Client: The target is regulatory protein RecX from Pseudomonadota: MGDNGAVKVRSLMLEMLARREHSSWELQRKLTVRGYQANLIEAVLAELGRDNLQSDQRFAESYIRSRAERGFGPRRIAAELKERGISEALIADGLIQERNWDSQAMKARSKRFGQALPSSFGERARQMRFLQYRGFTQEQINRALSGIDD

The starting minibinder is: MSALSIVMDVLESLMNSSSDYDDDDDDSSVSRAFRRLAGSAGRVLRRYRITNPSDITDSEREILRRFIRELAKHGKMSEVILEHFLRVVKEAR

Here is the predicted structure of the unmutated complex.
């Protein structure tokens, strides 16, 4: 019976959204794995979107804030959001709103290597590779390795 | 299948899957109050399902609203979903 399925799908989605924001792609994948039909999932997701209970924009903003706080930079976060079905426009907007990338790069560097700036070419290269892995831009890395504020 | 029934299903699920700290830390009086409130909410849920409900009482409504707010306070419910659930419980007849 379609109404029972829709009620169950809606309940499951609301449980997930209650715990944290989810992208529409995440909800679709999780409900597909549980065996629900795509047209049912799409219909319920449309309802939740219309009611503003699910939002890709809020998911992206929350994801960016959380990952940035854990020391990851905008290039890596953008790739992760793309994998989760977030549009290029929402990714760009969210990364621009997060205005502390230089501070985050400096924080990630000092947490890993200590307060002292790299004093040799080899140490600078080592710290640069770490910050590249974390996904910071070259400009952010250069500032973090030079100790430019903040 | 009412909006309240969905809220009740979600609350039951959140209640059962809480990796709830057992309450052996300095917050034991807060934890006891939360457990008491969760127990009260559980009784509301059970009565609701048994009576095949036509409404909930004002007292039960307040218990649910307090529980929903406590879930959000403990990081177990987002603000968007909190506001939705509070509205559903307020409007339930």

Consultant: Every structure and binding outcome here is predicted by computation rather than measured.

Client: Tell me plainly whether changing the binder's Leu14 to Gln and Val80 to Asp helps or harms binding.

Consultant: It harms predicted binding greatly, so the starting design remains the current lead. Binder Leu14 lies against target Arg19, and Val80 against target Leu53 and Arg58. With both changed, no reliable bound arrangement emerges. Despite the nearby arginines, these spots probably want nonpolar contact, which an arginine's carbon stem can offer.

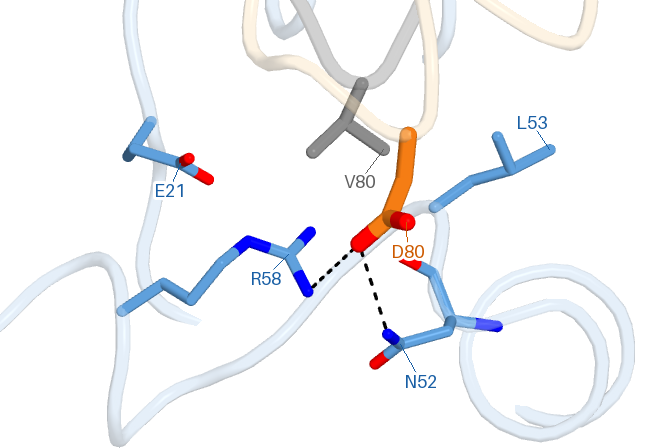
Binder Val80 to Asp, with the old side chain gray, the new one orange, and target Glu21, Asn52, Leu53 and Arg58 blue. Only one of the repeated predictions is pictured each time, with dashes for its possible hydrogen bonds; the text follows the consensus of the predictions, so the two can differ.

Client: Would a design with Leu14 to Ile and Phe85 to Leu beat the current lead?

Consultant: Probably not; it is predicted to fall short. Ile14 gives up target Arg19 and only grazes Ala18, while Leu85 loses a faint contact with target Leu14. Binder Met1 and Ile6 also let go of target Val7 and Ser11, respectively. Shape seems to matter even among nonpolar residues.

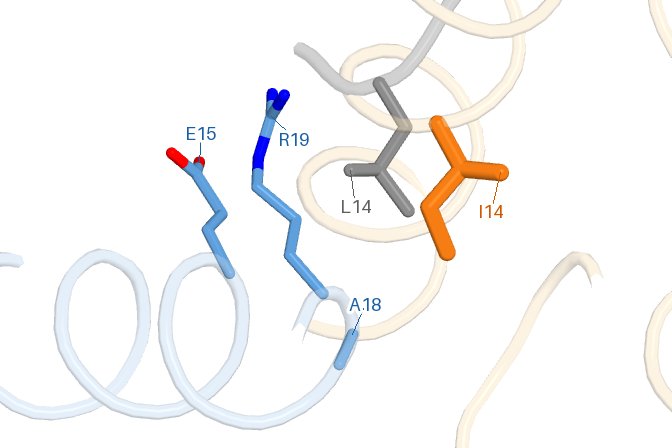
Binder Leu14 to Ile, near target Glu15, Ala18 and Arg19.

Client: How does binding shift, if at all, with Ile6 to Val and Val10 to Phe?

Consultant: It shifts far downward in the prediction, with no dependable docking. In the current lead's first helix, Ile6 meets target Val7, Arg10 and Ser11, and Val10 meets target Ser11, Leu14 and Glu15. Shrinking one while enlarging the other may spoil a close fit.

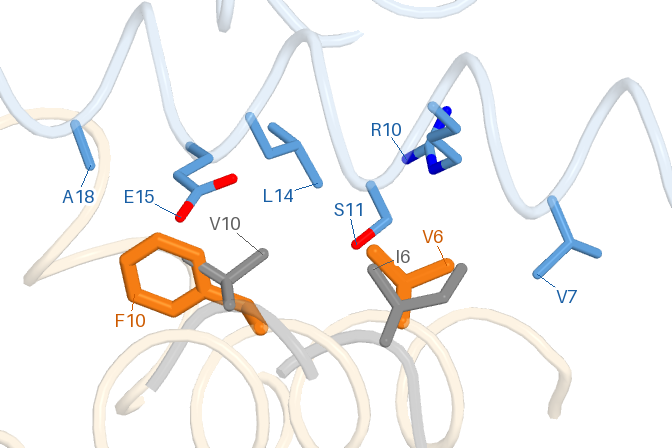
Binder Val10 to Phe and Ile6 to Val, near target Val7, Arg10, Ser11, Leu14 and Glu15.

Client: Does Ile6 to Val with Ser78 to Asp help or harm?

Consultant: It harms modelled binding and leaves the binder's placement uncertain. Valine offers less surface to target Val7, Arg10 and Ser11. Binder loop residue Ser78 makes a backbone-to-backbone hydrogen bond with target Ala18, which a charged side chain might disturb. Either change could be responsible.

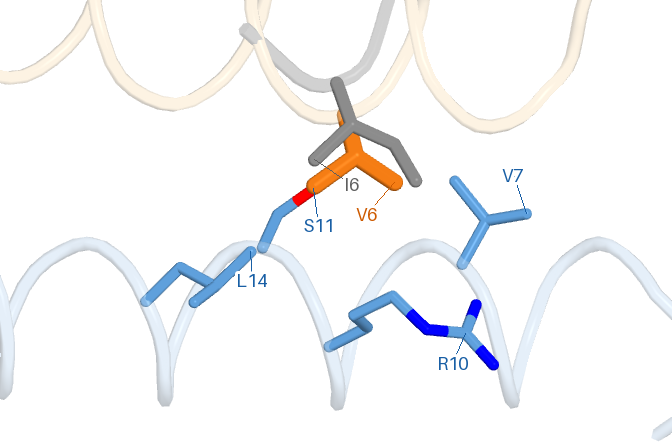
Binder Ile6 to Val, near target Val7, Arg10, Ser11 and Leu14.

Client: If built, would Ile6 to Lys with Val10 to Arg beat the current lead?

Consultant: Probably not; it is expected to fall far short. Both original residues nestle against the target helix bearing Arg10 and Leu14, and the variant finds no convincing fit. Long, positive side chains are probably costly to bury beside a target arginine.

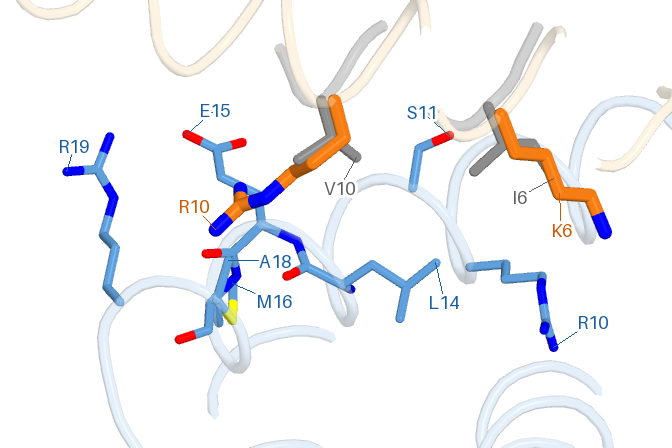
Binder Val10 to Arg and Ile6 to Lys, overlaid on the earlier pose near target Arg10, Ser11, Leu14 and Glu15.

Client: Can you tell me how binding shifts with Ser17 to Asp and Ser78 to Thr?

Consultant: Predicted binding shifts upward, making this the current lead. In the first helix, Asp17 turns a hydrogen bond with target Arg19 into a salt bridge. Thr78 keeps the backbone bond to target Ala18, adds a hydrogen bond to target Leu17's backbone and rests against target Arg20. Charge pairing and threonine's extra methyl group may both contribute.

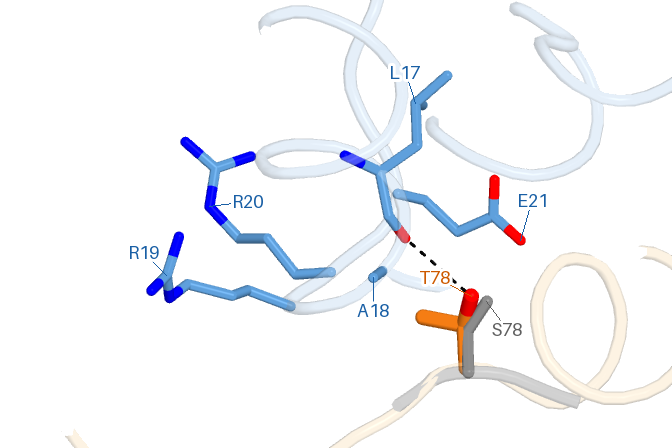
Binder Ser78 to Thr, near target Leu17, Ala18, Arg19 and Arg20.

Client: Tell me whether Ser2 to Thr with Ser13 to Ala helps or harms.

Consultant: It helps computed binding, and both changes join the current lead. Thr2 brushes target Val7, where serine has no stable contact. Ala13 gives up hydrogen bonds to target Glu15 and Arg19 but still lies against Glu15. Alanine's preference for helices may outweigh bonds that water can also supply.

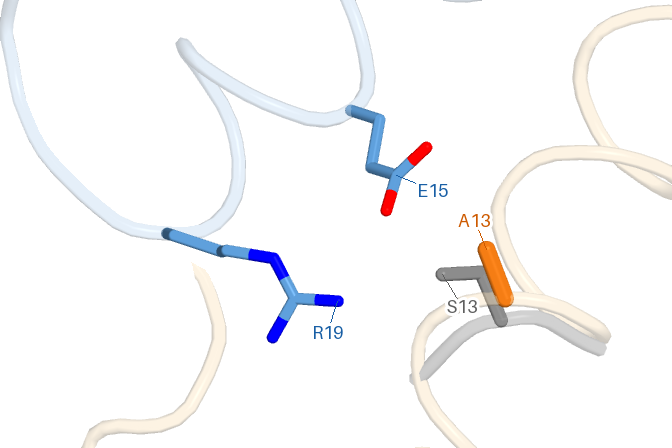
Binder Ser13 to Ala, near target Glu15 and Arg19.

Client: Would Phe34 to Leu, Pro53 to Gly and Leu82 to Ala together beat the current lead?

Consultant: Most likely, yes; predicted binding improves, and all three carry forward. These positions, in the second helix, a loop and the fourth helix, make no lasting target contact before or after. However, binder Met77 now settles against target Ala18, and Phe85 against target Leu14. That suggests an indirect adjustment of the fold, with no single change to credit.

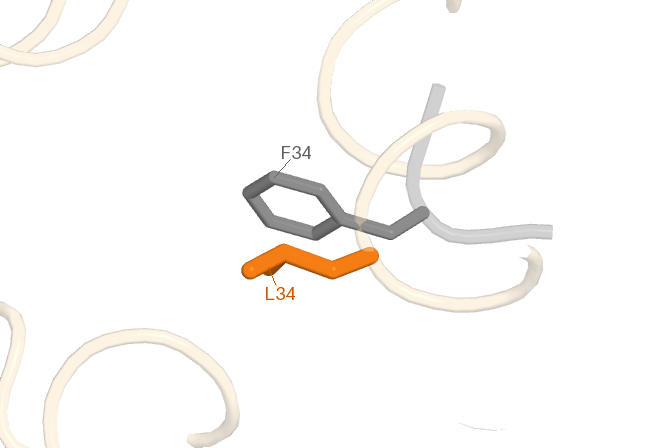
Binder Phe34 to Leu, with no target residue close enough to show.

Client: How does binding shift with Met77 to Tyr and Val80 to Tyr?

Consultant: Sharply downward, by prediction. Met77 covers target Ala18, and Val80 fits against target Leu53 and Arg58, but the variant has no trustworthy bound position. Two bulky rings may crowd this patch.

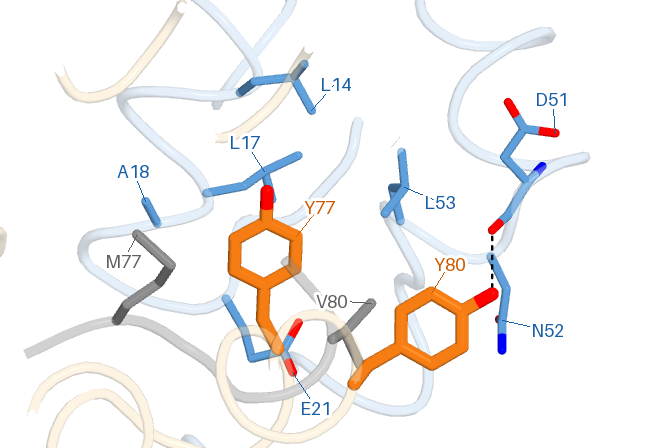
Binder Val80 to Tyr and Met77 to Tyr, near target Leu17, Ala18, Asn52 and Leu53.

Client: Do Asp17 to Asn, Lys76 to Pro and Ile81 to Gln help or harm?

Consultant: They harm predicted binding severely, leaving no reliable complex. Asn17 lacks the charge that pairs with target Arg19, and proline constrains a loop where Lys76 skims target Ala18. Gln81 puts a polar group where isoleucine meets target Leu17, Ala18 and Leu53, probably a poor match for that oily surface.

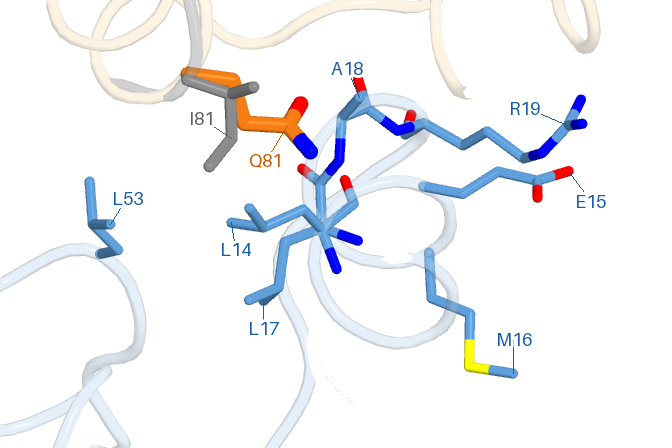
Binder Ile81 to Gln, overlaid on the earlier pose near target Leu17, Ala18 and Leu53.

Client: Would a design with Val10 to Phe, Leu14 to Trp and Asp17 to Tyr beat the current lead?

Consultant: Probably not; it is predicted to fall far behind. Phe10 keeps target Glu15 but trades target Leu14 for Ala18, while Trp14 and Tyr17 both lose target Arg19. Binder Ile6, Ala13 and Phe85 shed contacts too. The large rings probably keep the first helix from seating closely.

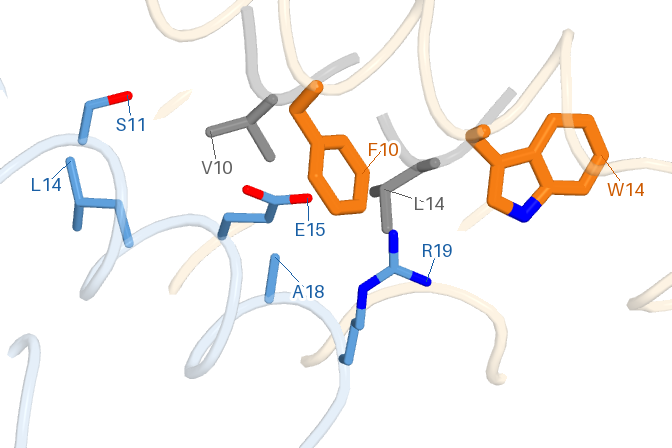
Binder Val10 to Phe and Leu14 to Trp, near target Leu14, Glu15, Ala18 and Arg19.

Client: How does binding shift, if at all, with Lys76 to Arg and Phe85 to Asn?

Consultant: Modelled binding hardly shifts, so the current lead stays. Arg76 grazes target Ala18 just as lysine does. Asn85 loses target Leu14, while binder Asp9 gains a hydrogen bond to target Ser11, which may compensate.

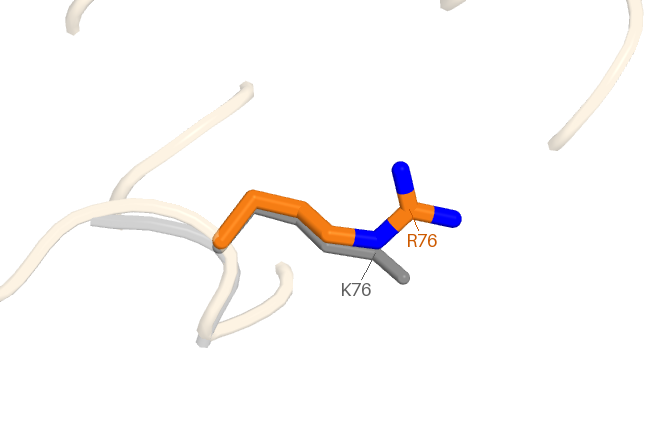
Binder Lys76 to Arg, with no target residue close enough to show.

Client: Plainly, does Ile6 to Val with Ile81 to Thr help or harm?

Consultant: It harms predicted binding. Val6 keeps target Arg10 and Ser11 but no longer reaches Val7. Thr81 keeps target Ala18 but loses Leu17 and Leu53. Both smaller side chains appear to leave nonpolar surface uncovered.

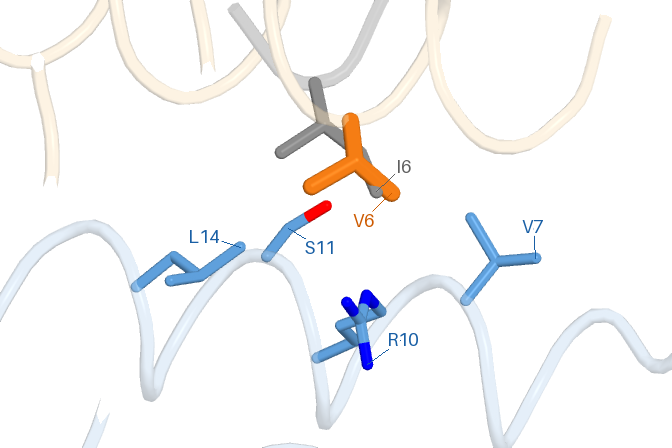
Binder Ile6 to Val, near target Val7, Arg10, Ser11 and Leu14.

Client: If built, would Asp17 to Gln with Lys76 to Pro beat the current lead?

Consultant: Probably not; weaker binding is expected. Neutral Gln17 reduces the salt bridge with target Arg19 to a glancing contact. Pro76 only skims target Ala18 and Arg19, and neighbouring binder Met77 comes away from Ala18. Lost charge and a stiffer loop are both plausible causes.

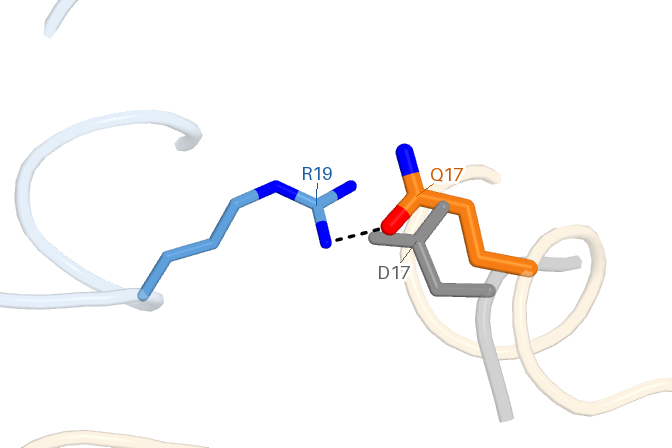
Binder Asp17 to Gln, near target Arg19.

Client: How does binding shift with Ser29 to Arg, Arg32 to Glu and Ala38 to Thr?

Consultant: It doesn't shift appreciably in the prediction, and the changes are not kept. These second-helix positions have no stable target contact in either form, which probably explains their tolerance.

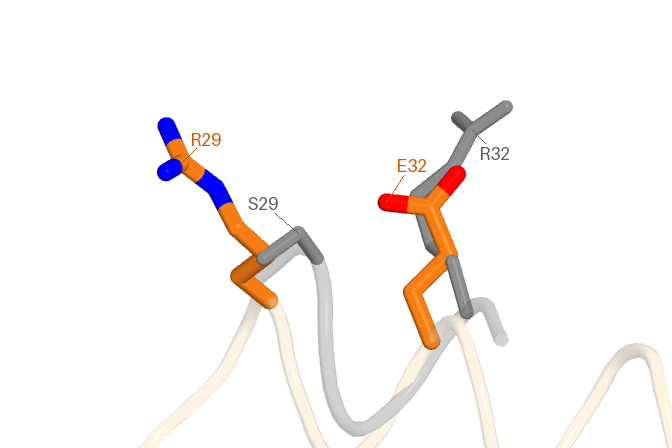
Binder Ser29 to Arg and Arg32 to Glu, with no target residue close enough to show.

Client: Do Ala13 to Asn, Met77 to Leu and Ile81 to Trp help or harm?

Consultant: They harm computed binding greatly, and no convincing docking remains. Ala13 sits against target Glu15, Met77 against target Ala18, and Ile81 among target Leu17, Ala18 and Leu53. Tryptophan may overfill that space, and asparagine suits a helix less well than alanine.

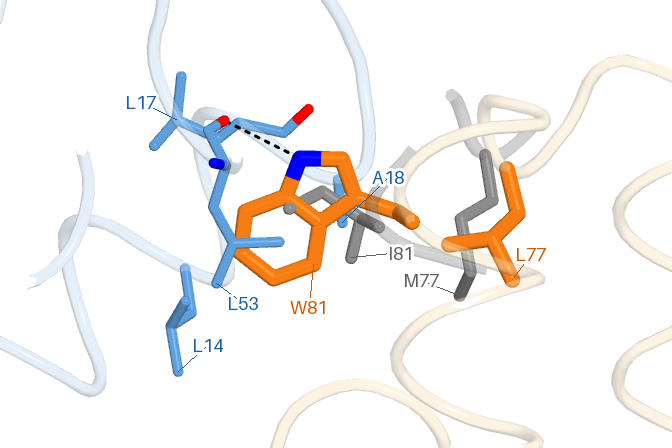
Binder Ile81 to Trp and Met77 to Leu, near target Leu14, Leu17, Ala18 and Leu53.

Client: Would Asp9 to Pro with Asp17 to Leu beat the current lead?

Consultant: Probably not; they are predicted to be about even, so the current lead stands. The binder repositions. Whereas Asp9 just brushes target Ser11, Pro9 lies against target Val7, Arg10 and Ser11, though binder Ile6 and Val10 lose contacts. Leu17 rests on target Glu15 and Arg19, binder Asn16 hydrogen-bonds to that glutamate, and binder Asp20 takes over the salt bridge. The gains and losses seem to cancel.

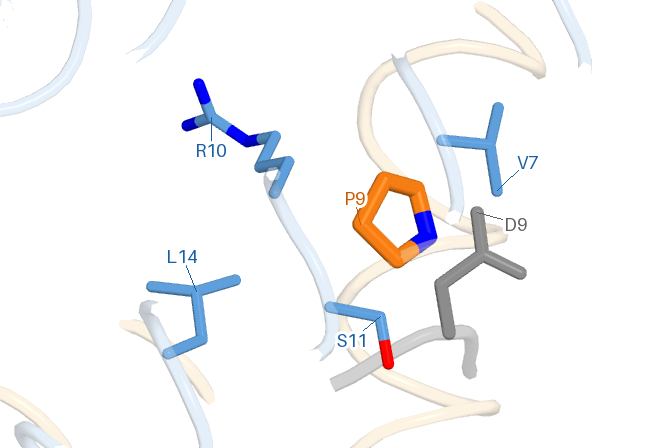
Binder Asp9 to Pro, with the old binder overlaid on the new pose near target Val7, Arg10, Ser11 and Leu14.

Client: Can you tell me how binding shifts with Met77 to Leu, Val80 to Ala and Ile81 to Leu?

Consultant: Predicted binding shifts downward. Leu77 still covers target Ala18, but Ala80 scarcely reaches target Asn52, Leu53 and Arg58, and Leu81 trades target Leu53 for Leu14. Binder Ile6 and Phe85 also lose contacts. A looser hold around target Leu53 may explain the drop.

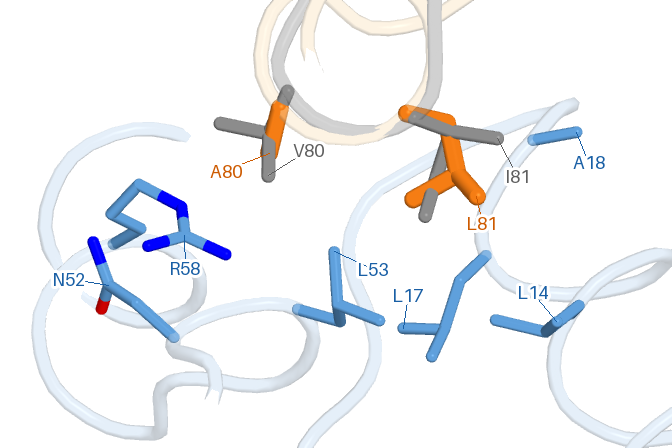
Binder Ile81 to Leu and Val80 to Ala, near target Leu14, Leu17, Leu53 and Arg58.

Client: Which design comes out best overall?

Consultant: The current lead, which is predicted to bind far better than the start. It carries Ser2 to Thr, Ser13 to Ala, Ser17 to Asp, Phe34 to Leu, Pro53 to Gly, Ser78 to Thr and Leu82 to Ala.

Its sequence is: MTALSIVMDVLEALMNDSSDYDDDDDDSSVSRALRRLAGSAGRVLRRYRITNGSDITDSEREILRRFIRELAKHGKMTEVIAEHFLRVVKEAR

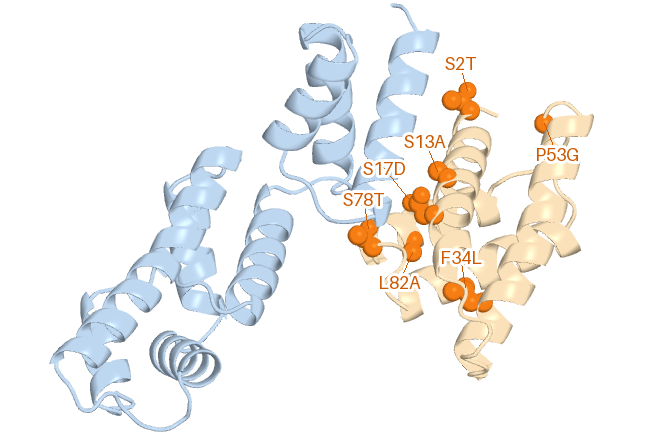
The whole final complex, with the target pale blue, the binder pale orange and side chains that differ from the start as orange spheres.

Client: What does this target want from a binder?

Consultant: The predictions favor two patches of modestly sized nonpolar side chains. On the binder's first helix, Ile6, Val10, Ala13 and Leu14 follow the target from Val7 to Arg19. On its fourth helix, Val80 and Ile81 cover the area around target Leu53, supported by binder His84 and by Met77 in the preceding loop.

They also favor an acidic partner for target Arg19, supplied here by Asp17, and a small hydroxyl-bearing residue such as Thr78 against the target backbone at Leu17 and Ala18. Binder Phe85 and the second-helix positions tried look more tolerant.

Since the changes come in groups, individual rules remain inferences. The predictions argue against aromatic bulk or polar and charged groups at binder positions 10, 14, 80 and 81, against lysine at 6, against trimming 6, 80 or 81, and against leaving target Arg19 without a negative partner.